The target is cytochrome C from Bacteroidota: MMVPKKKRSIDSSKILSFCYRNSLMLLCLFATACASDEEVKYEQYVISGAEIYKKNCSNCHGLDGSGLRNLYPPIKGSTYLEDKNKLVCIIKNGLQGPINVAGKTYNQKMPAAKGLYDLDIAQLITFLNDKWGSSKKIVEVGDVAGVECE

The starting design is a 74-residue minibinder: SRRRRRIIRVNIRILIEYARRQGPTPANKQATRLLQKLIRALEAGDRAGQVRIVRQLEGVNPRIARQAARALAQ

The two are predicted to dock like this:
């Protein structure tokens, strides 16, 4: 009349191991399936920045950032990408007078991008750095808004 | 769809951060509240509420409203 306790209580070590393994796999799948909101924010800044660049910059600088002969300087390979604060001010105020880029002198006026707000500028610079710069870091709206231009 | 909703939510949060940095004016506070309400309508799957909130945003800040509508169209 004694039912073995093993039959009644199904091997608890196998059940616990199975539950633990399934829970661990579920956590791993959940973790790998969920990109962080910060990673998504970076991607959205790059996507929006690319659209801003195409609409506002590419007619002069080219879709590939190579500029145009001796008229419009390249962005690709430019040391101007290394100075975010100067780049913010060039975008907001424009630039005129002779400059040197990649060993060449350029003297064409760059008009101010009057239609761009600080969020647009933050997204644009994030894109420029992602595509042609060395930084893979979000430029925040506060980083743009905090820049004093002369 | 879960990925799409996440992308939309992140874009709306970007607009909230932007609206807050414009300063504590009544209009910017109202835009922030409407954008927070828009996240709740998104999470609830309330499409009619989403449309209504975007229309309310148009009366407060047309630029933010256009960006919110673009985010919802993702």
């Amino acid at each position: 009349m004694m039912v073995p306790k093993k039959k009644r209580s199904i091997d608890s070590s196998k059940i616990l191991s199975f539950c633990y393994r399934n829970s661990l796999m579920l956590l791993c799948l959940f973790a790998t399936a969920c990109a962080s909101d910060e990673e998504v924010k970076y991607e959205q800044y790059v996507i929006s920045g690319a659209e801003i660049y195409k609409k506002n910059c590419s007619n002069c600088h080219g879709l590939d950032g190579s500029g145009l002969r001796n008229l419009y300087p390249p962005i690709k390979g430019s040391t101007y990408l290394e100075d975010k604060n100067k780049l913010v001010c060039i975008i907001k105020n424009g630039l005129q007078g002779p400059i040197n880029v990649a060993g060449k002198t350029y003297n064409q006026k760059m008009p101010a991008a009057k239609g761009l707000y600080d969020l647009d500028i933050a997204q644009l610079i994030t894109f420029l750095n992602d595509k042609w710069g060395s930084s893979k870091k979000i430029v925040e709206v506060g980083d743009v808004a905090g820049v004093e231009c002369e | 769809s879960r990925r799409r909703r996440r992308i939309i939510r992140v874009n709306i949060r970007i607009l909230i951060e932007y609206a807050r940095r414009q300063g504590p004016t009544p209009a910017n506070k109202q835009a922030t509240r409407l954008l927070q309400k828009l996240i709740r309508a998104l999470e609830a799957g309330d499409r009619a509420g989403q449309v209504r909130i975007v229309r309310q945003l148009e009366g407060v800040n047309p630029r933010i409203a256009r960006q919110a509508a673009r985010a919802l169209a993702q």

One side of the target site runs from Ala35 to Glu51 and is mostly helical, with Val40 and Tyr45 among the polar Asp37, Lys41, Glu43 and Gln44. The other includes Tyr117, Asp118, Leu119, Asp120 and Val141. The binder meets this surface with helices 1 and 4. All structures and outcomes here are computational predictions, untested by experiment. Each candidate is made from, and compared with, the best design so far, called the parent.

The first candidate carries Arg6→Gln in helix 1, where arginine touches target Ala35 and Ser36 and forms a salt bridge with Asp37. One would expect it to bind more tightly than the starting design, and it becomes the parent. Glutamine keeps a hydrogen bond to the Ala35 backbone, makes another to Asp37 and rests against Val40, so the shorter side chain may fit this surface more closely.

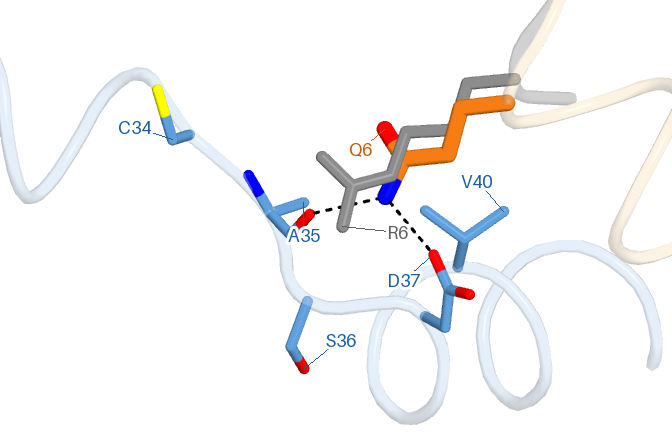
Arg6→Gln near target Ala35, Asp37 and Val40, with the old side chain gray, the new one orange and target residues blue. Here and below, any dashes link polar atoms that lie close in one sampled model; some don't hold up in repeat predictions, and the text doesn't count them.

Arg3→Tyr and Val10→Tyr replace, respectively, a salt bridge to target Glu43 and a valine lying against Asp37, Val40 and Lys41. In this model, the pair appears to leave the binder far worse at binding. No reliable pose emerges, so crowding by tyrosine at position 10 is only a conjecture.

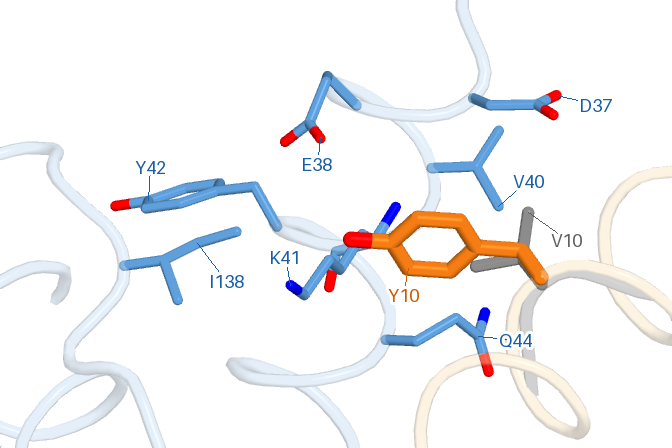
Val10→Tyr laid onto the parent's pose, beside target Asp37, Val40 and Lys41.

Gln6→His alters the contact with target Ala35, Asp37 and Val40, while Gln67→Trp enlarges a helix 4 residue that grazes Leu119. The predicted interaction is preserved, and the parent stays. Histidine keeps only the Asp37 hydrogen bond, whereas tryptophan lies against Tyr117 and Leu119; loss and gain may cancel.

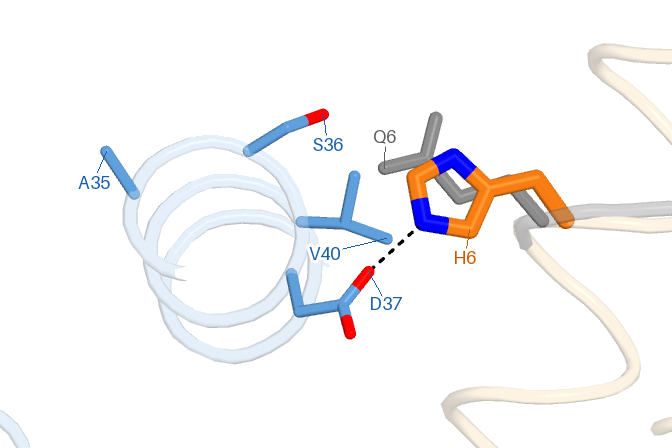
Gln6→His with target Ala35, Asp37 and Val40.

The next candidate combines Asn11→His, Ile14→Tyr and Tyr18→Trp. The asparagine hydrogen-bonds to target Gln44, the isoleucine sits against Lys41, Tyr45 and Leu119, and the tyrosine covers Leu119 and Val141. With these mutations, the binder is predicted to underperform the parent badly. Its placement is uncertain, but larger side chains along one helical face plausibly prevent close approach.

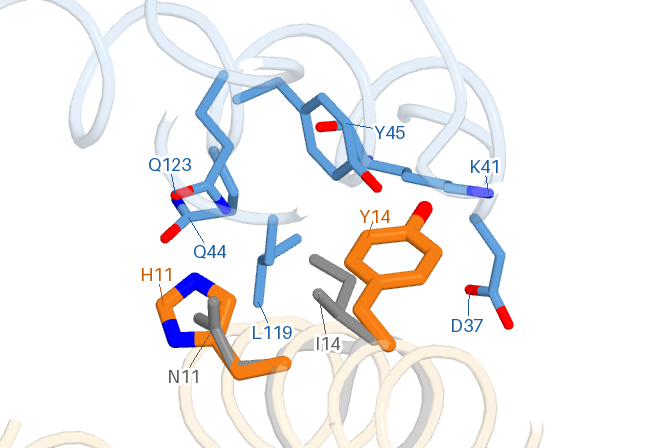
Ile14→Tyr and Asn11→His laid onto the parent's pose, near target Gln44, Tyr45 and Leu119.

Arg13→Glu and Arg21→Ala remove an arginine paired with target Asp37 and another lying on Val141 and Gly142. Computed binding is better than the parent's, and both mutations are carried forward. Alanine still touches Val141, but glutamate puts a like charge near Asp37, so the contacts do not explain the gain, and neither mutation can be credited alone.

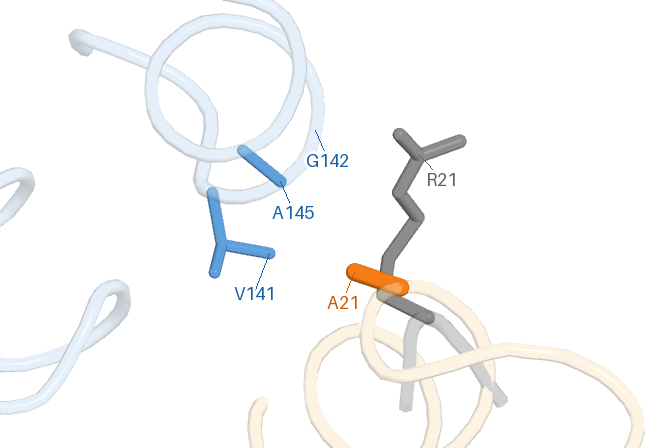
Arg21→Ala with target Val141, Gly142 and Ala145.

In helix 4, Arg63→Leu replaces a residue that leans on target Tyr117 and hydrogen-bonds to it. One would expect this candidate to bind about as tightly as the parent, which is retained. Leucine keeps only the packing, suggesting that this hydrogen bond adds little.

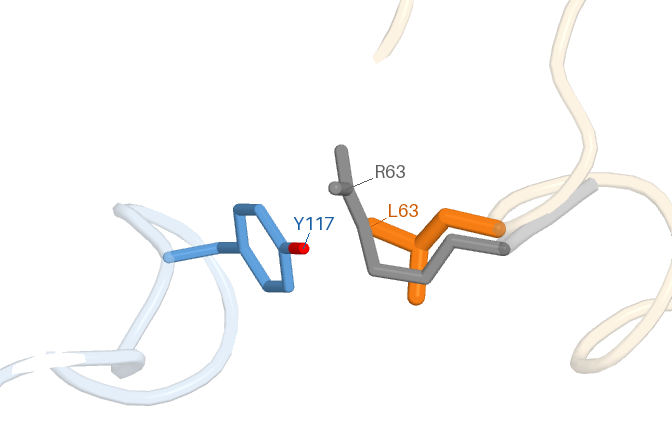
Arg63→Leu beside target Tyr117.

Ile14→Arg and Leu15→Glu introduce charges where isoleucine meets target Lys41, Tyr45 and Leu119 and leucine brushes Leu119. The modelled binder is far worse at binding. Arginine reaches Ser48, Gln123 and the Gln44 backbone with hydrogen bonds, while glutamate finds no lasting partner. These bonds probably fail to repay the cost of placing charge beside a nonpolar patch.

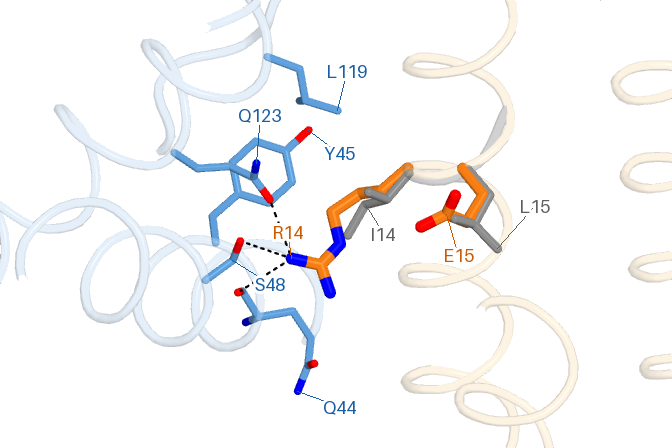
Ile14→Arg and Leu15→Glu, with the parent laid onto the new pose, near target Tyr45, Leu119 and Gln123.

Gln6→Arg, Asn11→Gln and Ile14→Ser change the residues facing target Asp37, Gln44 and Tyr45, respectively. The predicted interaction is greatly weakened, and the binder cannot be placed with confidence. Losing the hydrophobic isoleucine is a likely contributor, and arginine was already the poorer choice at position 6.

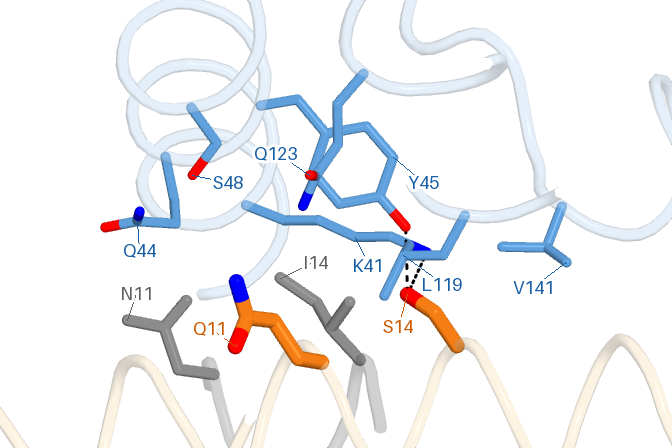
Ile14→Ser and Asn11→Gln with target Gln44, Tyr45 and Leu119.

Among Ile12→Phe, Arg63→Tyr and Ala69→Asn, only the second alters a steady contact, that with target Tyr117. With all three in place, the binder is predicted to outperform the parent, and it takes over that role. Tyrosine lies against Tyr117 and Asp120 and hydrogen-bonds to the latter, while binder Tyr18 gains contact with target Val141 and binder Gln22 bonds to target Asp118. The ring may help seat both helices, although its effect is not isolated.

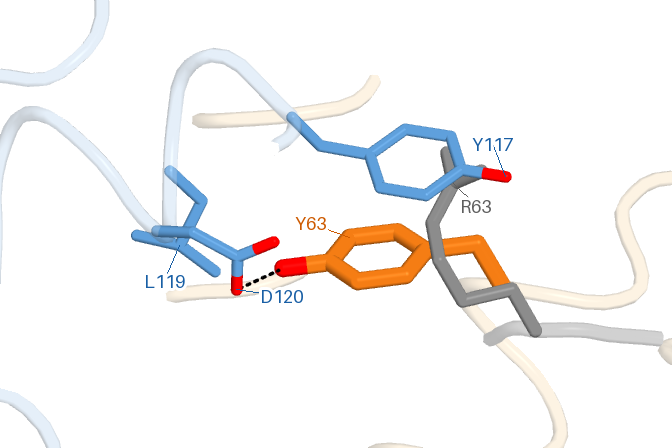
Arg63→Tyr with target Tyr117, Leu119 and Asp120.

Gln6→Asn and Arg9→Lys alter partners of target Asp37, and Tyr63→Ile removes the ring on Tyr117 and Asp120. Computed binding is worse than the parent's. Asparagine holds only Asp37, lysine loses the salt bridge, and isoleucine touches only Tyr117. Shorter reach at several positions may be responsible.

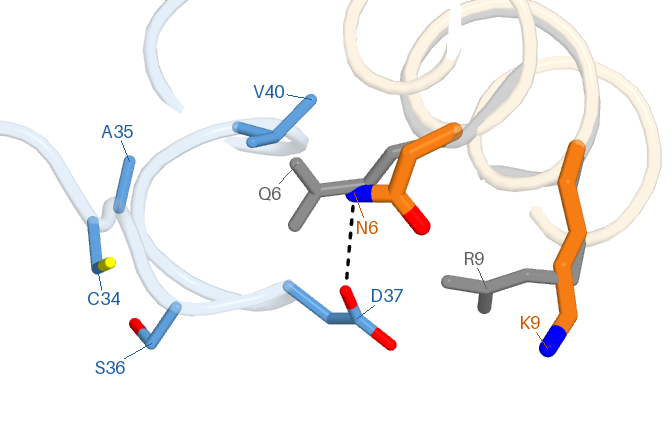
Gln6→Asn and Arg9→Lys with target Ala35, Asp37 and Val40.

Gln6→Phe replaces the amide that bonds to target Ala35 and Asp37. One would expect about equally tight binding, and the parent stands. The ring rests on Asp37 and Val40, so nonpolar contact apparently can substitute for the hydrogen bonds.

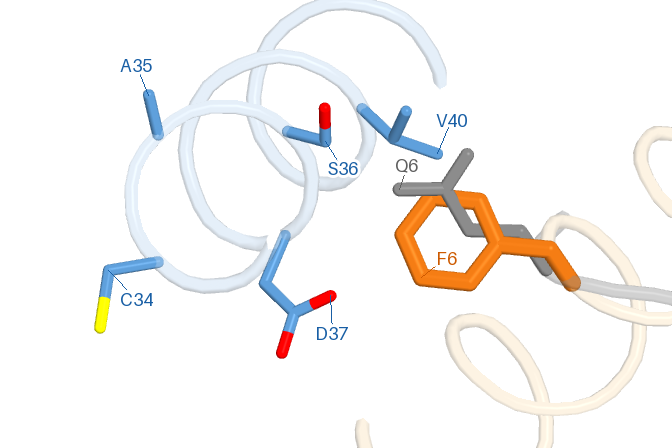
Gln6→Phe with target Ala35, Asp37 and Val40.

Gln22→Glu changes the partner of target Asp118, while Arg66→Glu and Gln67→Lys change residues that skim Tyr117 and Asp120. In this model the binder is no better or worse at binding, and the mutations are set aside. Binder Glu22 now faces a like charge, perhaps offset by a salt bridge from binder Lys67 to target Asp120.

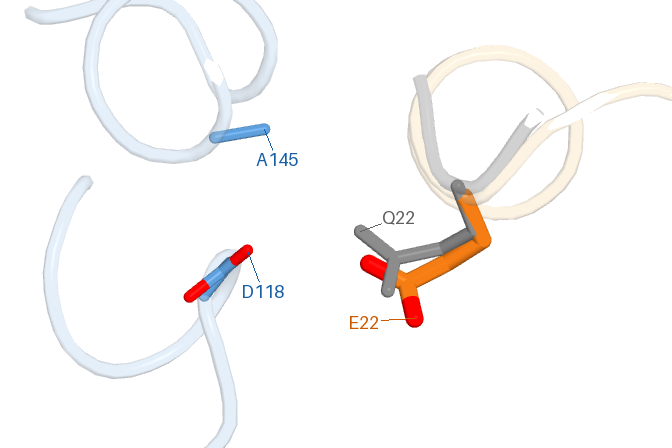
Gln22→Glu with target Asp118 and Ala145.

Ile14→Val trims the side chain on target Lys41, Tyr45 and Leu119, and Leu15→Tyr enlarges one at the edge of Leu119. The predicted interaction is preserved, leaving the parent unchanged. Valine keeps the same partners and tyrosine settles on Leu119, suggesting that a smaller branched hydrophobe suffices, at least with this neighbor.

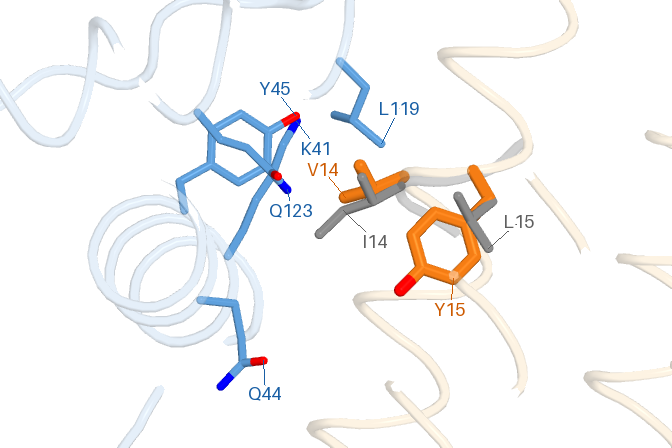
Ile14→Val and Leu15→Tyr with target Lys41, Tyr45 and Leu119.

Gln6→Arg and Ile14→Arg put positive charges at the contacts with target Asp37 and with Tyr45 and Leu119. The binder is predicted to fall far short of the parent. Its Arg14 bonds to target Gln123 and the Gln44 backbone but gives up Lys41 and Leu119. Polar bonds again seem a poor exchange for packing, though position 6 probably shares the blame.

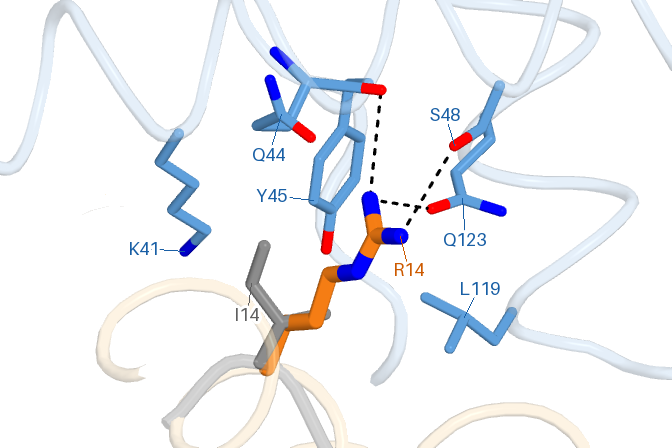
Ile14→Arg with target Gln44, Tyr45, Leu119 and Gln123.

Tyr63→His shrinks the ring lying on target Tyr117 and Asp120. Computed binding is on par with the parent's, and tyrosine stays. Histidine keeps the Tyr117 contact, while the hydrogen bonds to target Asp120 and Asp118 disappear, implying that neither is essential.

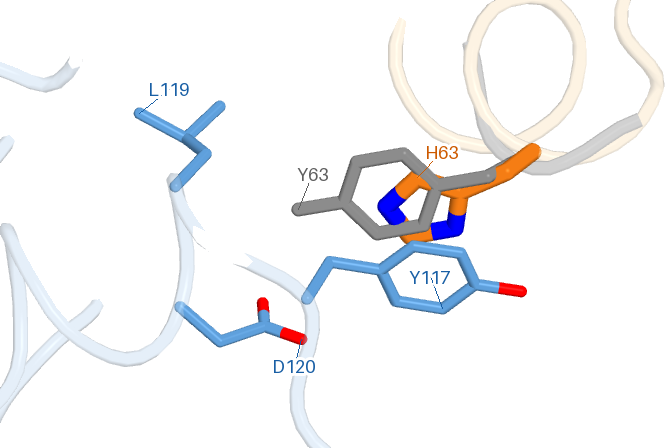
Tyr63→His with target Tyr117, Leu119 and Asp120.

Gln6→Leu and Val10→Arg alter the contacts with target Asp37 and Val40, and Tyr18→Val removes a ring spanning Tyr117, Leu119 and Val141. The modelled interaction is severely weakened. Without a trustworthy pose the cause is unclear, but bulk at position 10 and lost coverage at 18 are both plausible.

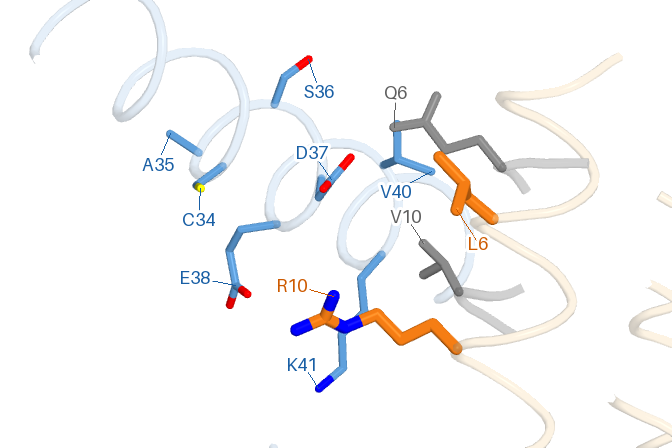
Val10→Arg and Gln6→Leu with target Asp37, Val40 and Lys41.

Arg66→Ala truncates a side chain in glancing contact with target Tyr117. The binder is predicted to match the parent, which is kept. Alanine makes no persistent contact, so the arginine probably contributes little.

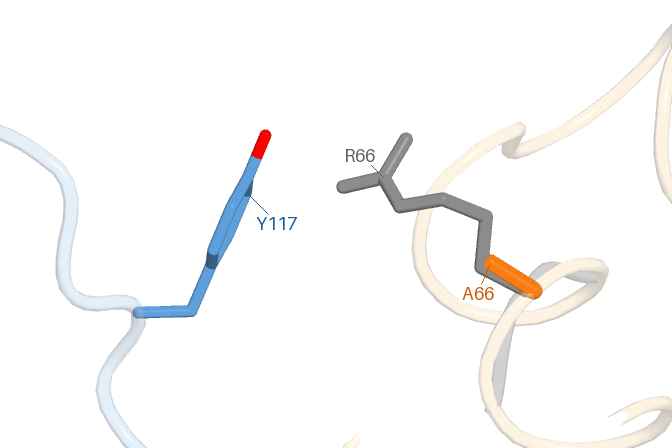
Arg66→Ala beside target Tyr117.

Val10→Tyr, now alone, enlarges the residue nestled against target Asp37, Val40 and Lys41. Expected binding is far worse than the parent's. Tyrosine hydrogen-bonds to Asp37 but loses Lys41, while binder Arg3 and Gln6 lose their polar bonds to the target. The ring seems too large to let the start of helix 1 lie flush.

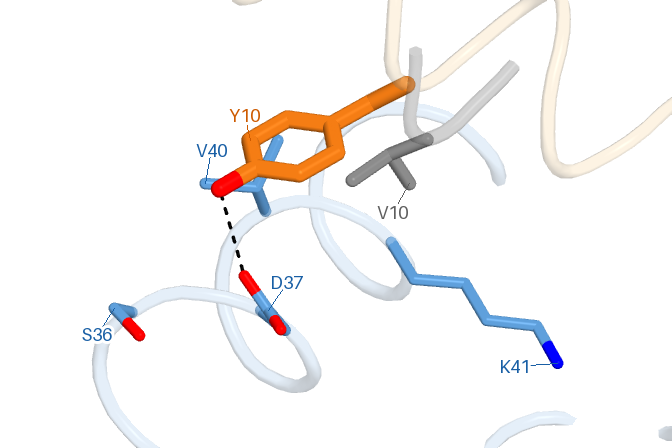
Val10→Tyr with target Asp37, Val40 and Lys41.

Glu17→Asp shortens the salt-bridge partner of target Lys41, accompanied by Ile8→Val and Asn69→Ala at positions without steady contacts. One would expect binding about as tight as that of the parent, which remains. Aspartate still pairs with Lys41 and still lies near target Glu140, so either acid appears to serve.

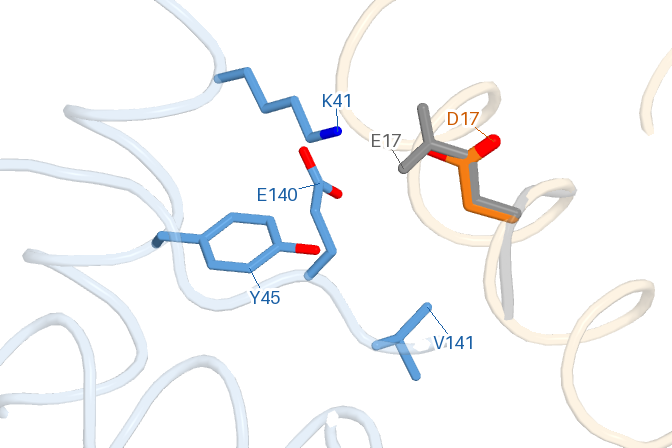
Glu17→Asp with target Lys41 and Glu140.

The best design overall carries Arg6→Gln, Ile12→Phe, Arg13→Glu, Arg21→Ala, Arg63→Tyr and Ala69→Asn. Its interface is confidently modelled, and it is predicted to bind far better than the starting design.

Its sequence is: SRRRRQIIRVNFEILIEYARAQGPTPANKQATRLLQKLIRALEAGDRAGQVRIVRQLEGVNPYIARQANRALAQ

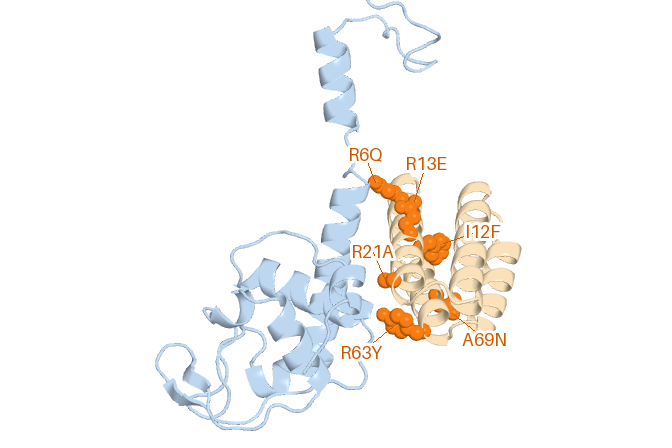
The whole final complex, with the target pale blue, the binder pale orange and side chains that differ from the start as orange spheres.

The predictions favor a binder whose helix 1 presents compact hydrophobic side chains at the center of the site: valine at position 10 against target Val40 and Lys41, and isoleucine or perhaps valine at 14 against target Tyr45 and Leu119. Tyrosine at 10 is strongly disfavored, as is every combination tried with arginine there or with tyrosine, arginine or serine at 14. Binder Asn11 and Tyr18 are prudent to keep, although neither is varied alone.

The periphery is more permissive. Position 6 favors glutamine or phenylalanine over arginine, 17 accepts either acid opposite target Lys41, and 63 does well with tyrosine or histidine on target Tyr117. Glutamate at 13 with alanine at 21 is preferred to the arginine pair, for reasons the contacts leave open. Above all, the predictions argue against adding hydrogen bonds at the expense of the close fit at positions 10 and 14.